Target, a Streptomyces peptidase: MSVENESSQVQSLSGDAGPTFPTAPGYRVNVRSGPGTNYPIIDSIPAGGYVTIRCQCSGTTVSGPYGTTDLWDCVGNGRFVSDAYVHTGSDGYVAPHCG

Starting design, a 94-residue minibinder: MSLREMREYLADLEEFLQKMPLTRKIVEEYWRVLEEIMREVGFSRGEAERYRRRILRLLEEGREEEAWIVLSQLMDKMKRRLERLIEEERRRRS

The two are predicted to dock like this:
Amino acid sequence: MSVENESSQVQSLSGDAGPTFPTAPGYRVNVRSGPGTNYPIIDSIPAGGYVTIRCQCSGTTVSGPYGTTDLWDCVGNGRFVSDAYVHTGSDGYVAPHCG
Amino acid sequence: MSLREMREYLADLEEFLQKMPLTRKIVEEYWRVLEEIMREVGFSRGEAERYRRRILRLLEEGREEEAWIVLSQLMDKMKRRLERLIEEERRRRS
Repeated sequence: MSVENESSQVQSLSGDAGPTFPTAPGYRVNVRSGPGTNYPIIDSIPAGGYVTIRCQCSGTTVSGPYGTTDLWDCVGNGRFVSDAYVHTGSDGYVAPHCG
Repeated sequence: MSLREMREYLADLEEFLQKMPLTRKIVEEYWRVLEEIMREVGFSRGEAERYRRRILRLLEEGREEEAWIVLSQLMDKMKRRLERLIEEERRRRS
């Protein structure tokens, strides 16, 4: 392993790229391992949190404070949240399609 | 409670708890009903008690968000098992 692998230069720049949005005020938001409620919950974002959306894709439908949607936000490697809990200010995609 | 009433209860409880900090008092208040549903969907008494102890220990240590993750994972498993039982009941009646 080289010193360059300890640097964030190689992968984190592309992996950290993307717009950042607040999650719904007053709600904690479950983080799942895939784009759907059929995937396990692996983490939670506390109320008052933010996410960086790396990409977005369709998954299971969720109803939340921002409406009913099948849109899911990839917020990290293997980390997905339902867009129903993310205040993007847009009805459409705000990041590239996952895939 | 019927299977459908249990499903509705879990959905309502999850929505309620999603919007407030988890505390020992809240866990203890709702545990009897959660345990009843857990039995109905096939958790053993030992499994239920292990979840209860883990959640309460995390709360005692001030690790509220980790306690929430464990509780939400438990409720998620309960919901999945309930859906299977509801589907089984529907097929037997059709």

The site on the target combines strand residues (V29, N30, R32 and I42 to S44) with loops (G26 to R28, T37, N38, I41 and Y85). The binder meets it mainly with helices 1 and 4, and every substitution below is in the binder. All structures and binding outcomes here are computed, with no experiment behind them.

## Mutant 1: L22D

Q: L22, in a binder loop, only grazes target R28. Is L22D predicted to bind better, worse or equally well?

A: Worse. No reliable pose emerges, so the starting design stays. Aspartate might seem a natural partner for arginine, but this loop may need leucine's nonpolar bulk.

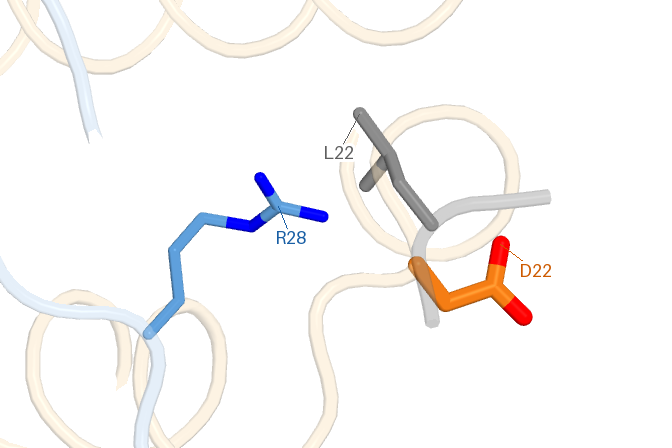
L22D near target R28, with the old side chain in gray, the new one in orange and the target in blue. In every panel, a dashed line is a polar contact in that particular model; a bond that most other predictions lack is treated as absent in the text.

## Mutant 2: W68Y

Q: W68, on helix 4, rests against target R28 and hydrogen bonds to target N30 and S44. Is W68Y predicted to harm or help the complex?

A: It helps greatly, and becomes the best design so far. Y68 keeps the R28 packing and the N30 bond, and now packs against S44. The smaller ring probably fits better while still offering a flat face and a polar group.

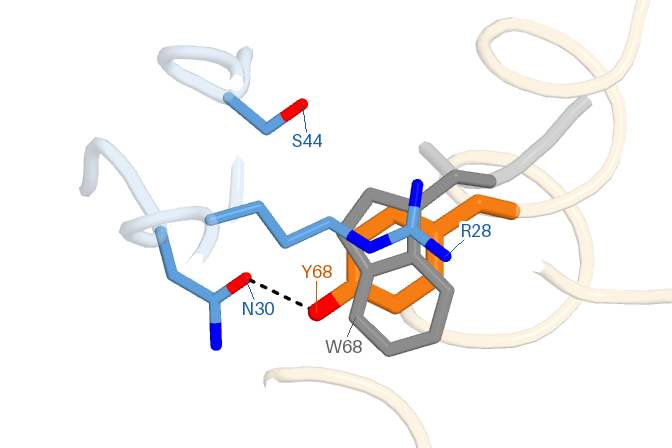
W68Y with target R28, N30 and S44.

## Mutant 3: E64Y+E65T

Q: E64 and E65, on helix 4, both form salt bridges with target R28, and E65 hydrogen bonds to target S44. What would you anticipate from E64Y+E65T?

A: A steep decline in predicted binding. Y64 finds no lasting contact, T65 only brushes target D43 and S44, and binder Q18 loses a bond to R28's backbone. Removing both of the arginine's acidic partners is the likely cost.

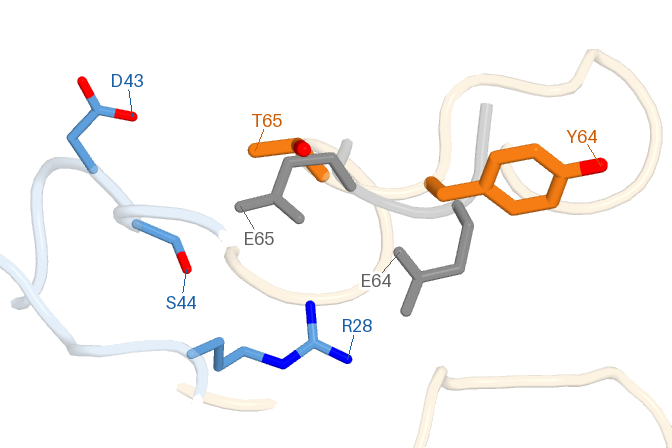
E64Y+E65T with target R28, D43 and S44.

## Mutant 4: Q18M

Q: Q18, on helix 1, bonds to the backbone of target R28 through both its main chain and its side chain, and also bonds to and packs against target Y85. True or false: Q18M weakens predicted binding.

A: True, and by a lot. The model cannot place this mutant confidently. Methionine cannot replace the amide's hydrogen bonds, which may matter in this background.

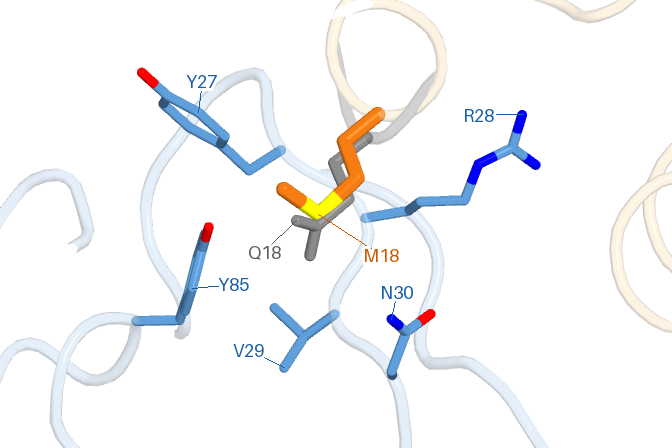
Q18M laid onto the earlier design's pose, with target Y27 to N30 and Y85.

## Mutant 5: Q18M+E65K

Q: Q18 again gives up its side chain, and so does E65, the partner of target R28 and S44. Does Q18M+E65K make a better, worse or equivalent binder in the model?

A: Better, and both substitutions carry forward. M18 packs against target Y27, R28 and Y85 and keeps the main-chain bond. K65 forms a salt bridge with target D43 and leans on S44. Since Q18M alone fails, E65K makes the difference, plausibly by replacing a negative charge near D43 with a positive one.

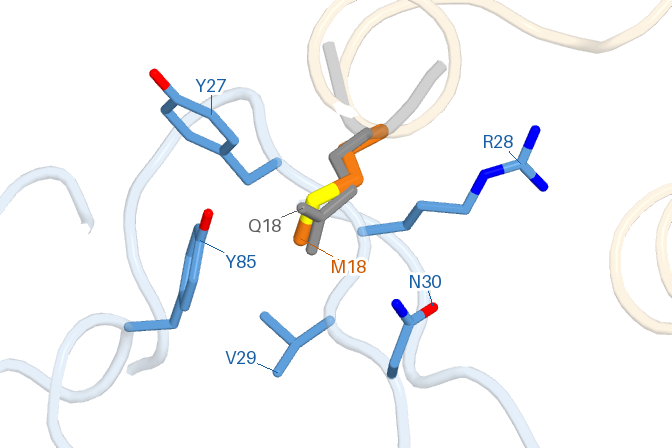
Q18M with target Y27 to N30 and Y85.

## Mutant 6: M18V+E64D

Q: M18 lies against target Y27, R28 and Y85, while E64 pairs with R28. Is M18V+E64D harmful or helpful to the modelled complex?

A: Very harmful, with no dependable pose. Both side chains get shorter and may no longer reach their partners, though either could be responsible.

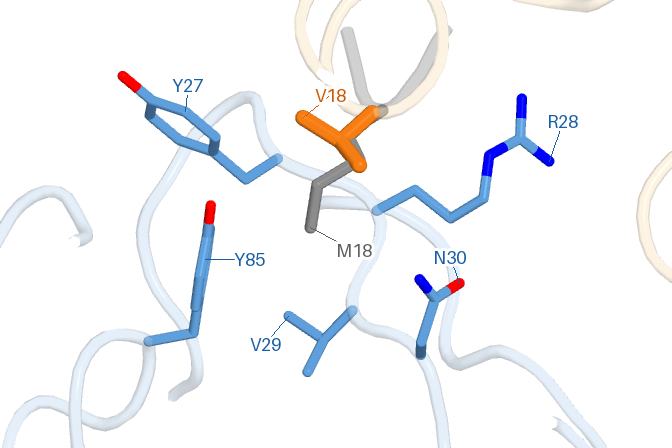
M18V with target Y27 to N30 and Y85.

## Mutant 7: E14Y+M18F

Q: On helix 1, E14 skims target N30 and R32, and M18 nestles against target Y27, R28 and Y85. What outcome would you expect from E14Y+M18F?

A: A large predicted decline, and the pose becomes uncertain. Two rigid rings may crowd this face of the helix, but their effects cannot be separated.

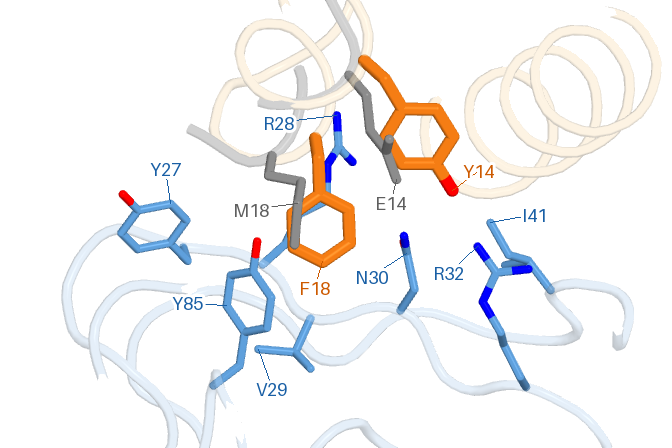
E14Y+M18F laid onto the earlier design's pose, with target Y27 to N30, R32, I41 and Y85.

## Mutant 8: E14D+Y68Q

Q: E14 is at the fringe of target N30 and R32, while Y68 packs on target R28 and S44 and bonds to N30. True or false: E14D+Y68Q makes a weaker binder in the model.

A: True, far weaker, with no convincing pose. Glutamine can hydrogen bond but has no ring to lay against arginine. That is a plausible cause, although E14D may contribute.

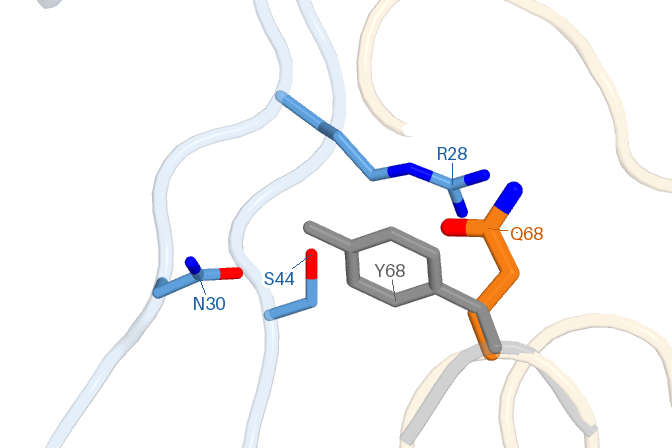
Y68Q laid onto the earlier design's pose, with target R28, N30 and S44.

## Mutant 9: L22Y+Q73M

Q: L22 lightly touches target R28, and Q73, on helix 4, hydrogen bonds to the backbone of target I41. Evaluate L22Y+Q73M: is predicted binding better, worse or equivalent?

A: Worse. Y22 makes no lasting contact, and M73 trades the bond for packing on target P40 and I41. Binder T23 gains a bond to target R28 and binder R80 reaches target T37 and N38, but binder M18's packing on R28 and M20's backbone bond to it are lost. The new contacts apparently do not compensate.

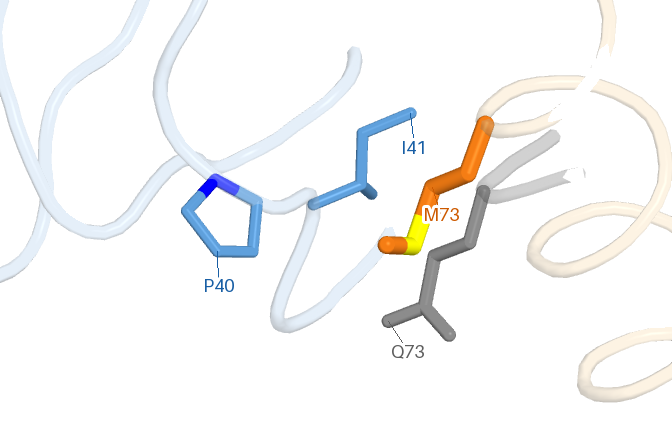
Q73M with target P40 and I41.

## Mutant 10: K65Q

Q: K65 pairs with target D43 and rests on target S44. Is K65Q predicted to be harmful or helpful?

A: Neither; it is roughly neutral, and K65 stays. Q65 hydrogen bonds to target R28 and the backbone of S44. The salt bridge therefore looks replaceable, and lysine's earlier benefit may owe much to removing the glutamate.

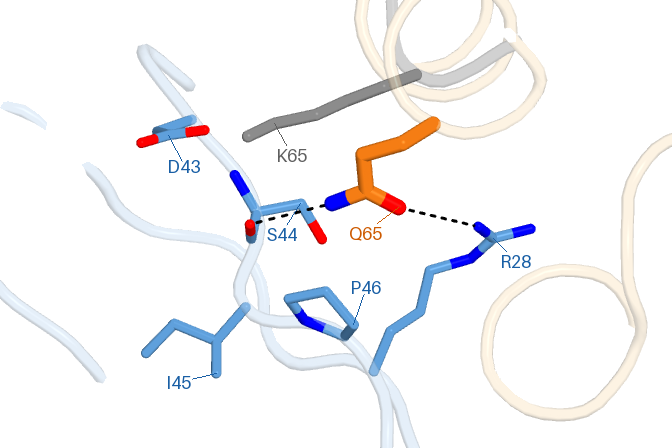
K65Q with target R28 and D43 to P46.

## Mutant 11: M18F+D76V

Q: M18 contacts target Y27, R28 and Y85, and D76, on helix 4, forms a salt bridge with target R32. If you tried M18F+D76V, what would you anticipate?

A: A sharp drop in predicted binding, with no trustworthy pose. Valine cannot pair with arginine, and phenylalanine may fit less well than flexible methionine. M18F has not been tried alone, so blame is uncertain.

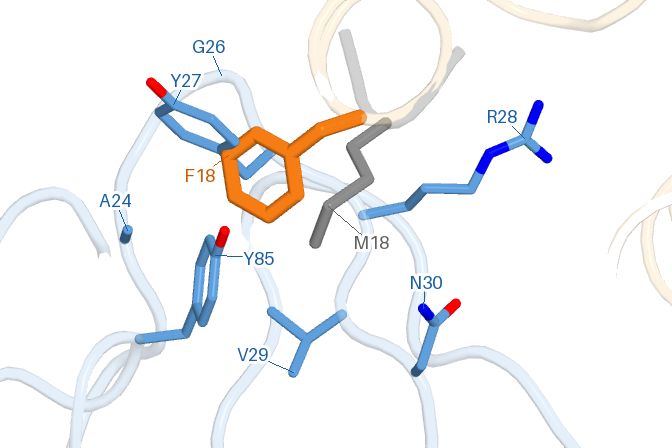
M18F laid onto the earlier design's pose, with target A24, G26 to N30 and Y85.

## Mutant 12: E14Y+K65E

Q: E14 just reaches target N30 and R32, while K65 engages target D43 and S44. True or false: E14Y+K65E lowers predicted binding.

A: True, severely, and the model settles on no clear pose. This restores the M18 and E65 combination that fared badly in mutant 4, perhaps through repulsion from D43. E14Y may add to the damage.

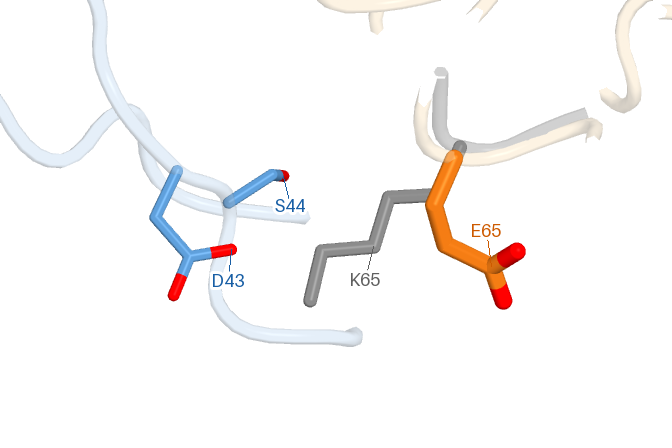
K65E laid onto the earlier design's pose, with target D43 and S44.

## Mutant 13: E15Q+D76S

Q: E15, on helix 1, brushes target Y27, and D76 pairs with target R32. Is E15Q+D76S expected to be a better, worse or equivalent binder?

A: Worse. Q15 bonds to target Y85 and S76 packs on target P40. Binder E14 takes over the R32 salt bridge, while binder K65 and S72 gain contacts with target S44 and I41. These may be a poor exchange for tethering helix 4 to R32.

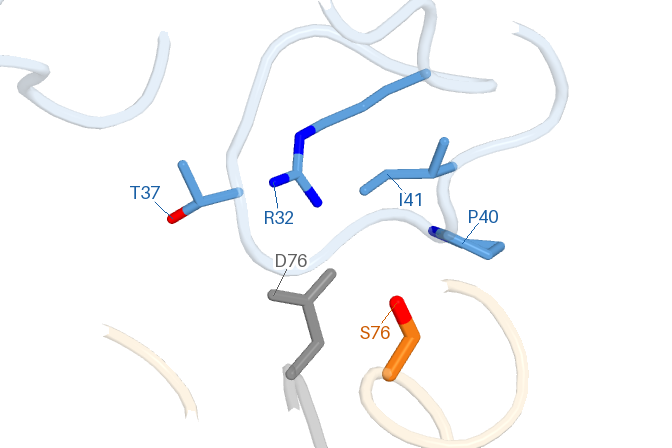
D76S with target R32, T37, P40 and I41.

## Mutant 14: E15H+L71F

Q: E15 has only a glancing contact with target Y27, and L71, on helix 4, has no stable target contact. Does E15H+L71F harm or help the predicted complex?

A: It helps, and becomes the best design so far. H15 hydrogen bonds to Y27, though binder M18 stops packing on target R28. F71 stays off the target. The gain could come from the new bond or from packing within the binder.

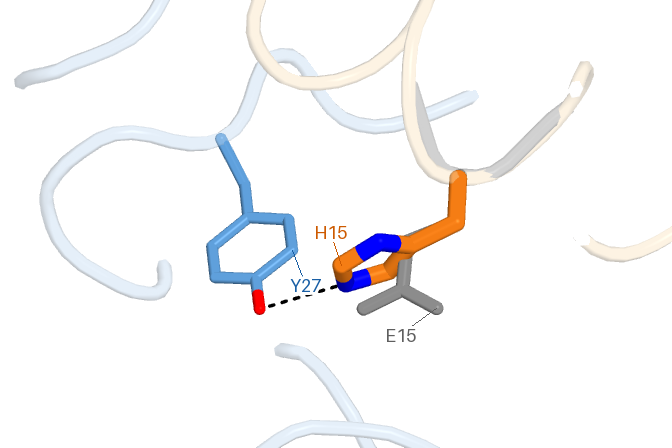
E15H with target Y27.

## Mutant 15: I69T+D76E

Q: On helix 4, I69 packs against target I41 and D43, and D76 pairs with target R32. What would you expect from I69T+D76E?

A: A large decline in modelled binding. T69 shifts to target I42, while E76 keeps the salt bridge and adds packing on I41. Binder H15 loses its bond to target Y27, and K65 its packing on target S44. A smaller, more polar residue at 69 or a longer acid at 76 may unseat the helix.

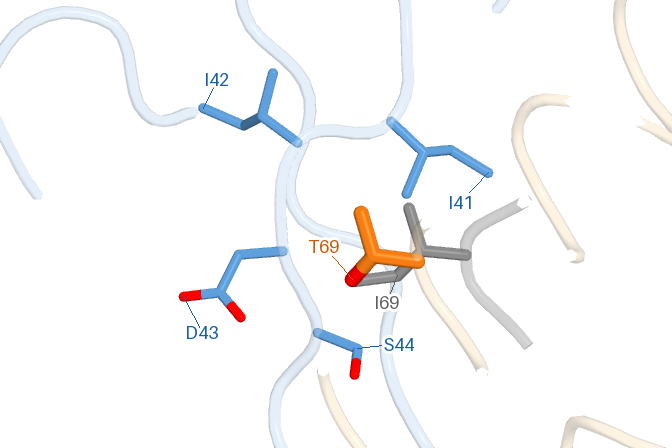
I69T with target I41 to S44.

## Mutant 16: Y9F+I26E

Q: Neither Y9, on helix 1, nor I26, on helix 2, steadily touches the target. True or false: Y9F+I26E weakens predicted binding.

A: False, it strengthens it, and both substitutions are kept. Neither new residue settles against the target, and binder H15 even loses its bond to target Y27. The contacts do not explain this gain.

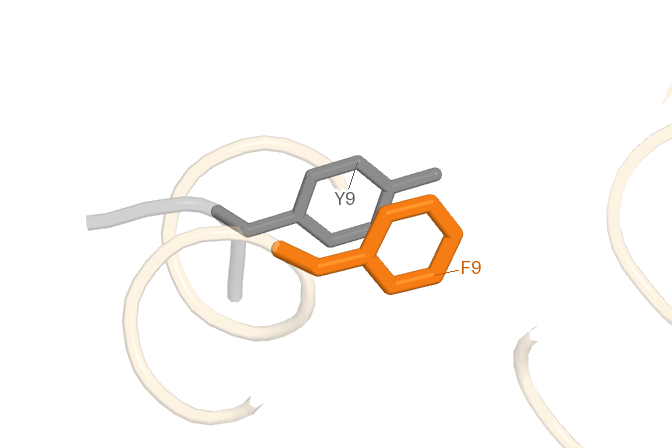
Y9F, with no target residue close enough to be drawn.

## Mutant 17: K19A+D76E

Q: K19, on helix 1, lies against target Y27, and D76 pairs with target R32. Is K19A+D76E better, worse or equivalent in predicted binding?

A: Much worse. A19 only grazes target G26, while E76 again pairs with R32 and packs on target I41. Losing lysine's long chain against Y27 may hurt. D76E is also suspect, having now appeared in two large declines.

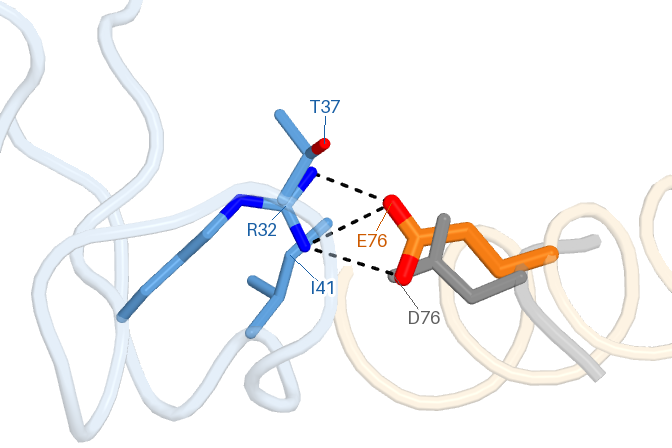
D76E with target R32, T37 and I41.

## What this target wants

The best design overall is mutant 16, which carries Y9F+E15H+Q18M+I26E+E65K+W68Y+L71F. It is predicted to bind far better than the start, with a confidently modelled interface.

Final sequence: MSLREMREFLADLEHFLMKMPLTRKEVEEYWRVLEEIMREVGFSRGEAERYRRRILRLLEEGREKEAYIVFSQLMDKMKRRLERLIEEERRRRS

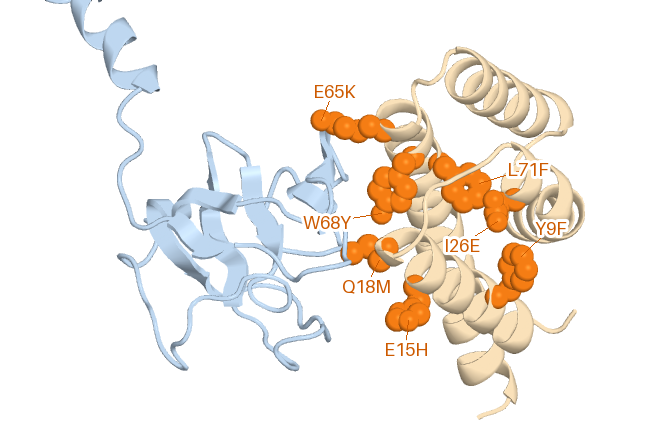
The final complex, with the target in pale blue, the binder in pale orange and side chains that differ from the start as orange spheres.

The predictions favor a binder built around target R28. The backbones of binder L17, M18 and M20 hydrogen bond to it, E64 supplies a countercharge, and Y68 packs against it while bonding to target N30. Tyrosine in place of tryptophan at 68 is the clearest single gain.

Nearby, the models favor methionine at binder position 18 against target Y85, provided 65 is lysine or glutamine. Further support comes from binder K19 on target Y27, I69 on target D43, Q73 bonding to the backbone of target I41, and D76 pairing with target R32.

The predictions argue against aspartate at binder position 22 and against glutamate at 65 alongside M18. They also discourage valine or phenylalanine at 18, losing the ring at 68, and replacing E64 or D76, though these changes come only in pairs. Extra contacts alone do not ensure better predicted binding, and positions away from the target can matter too.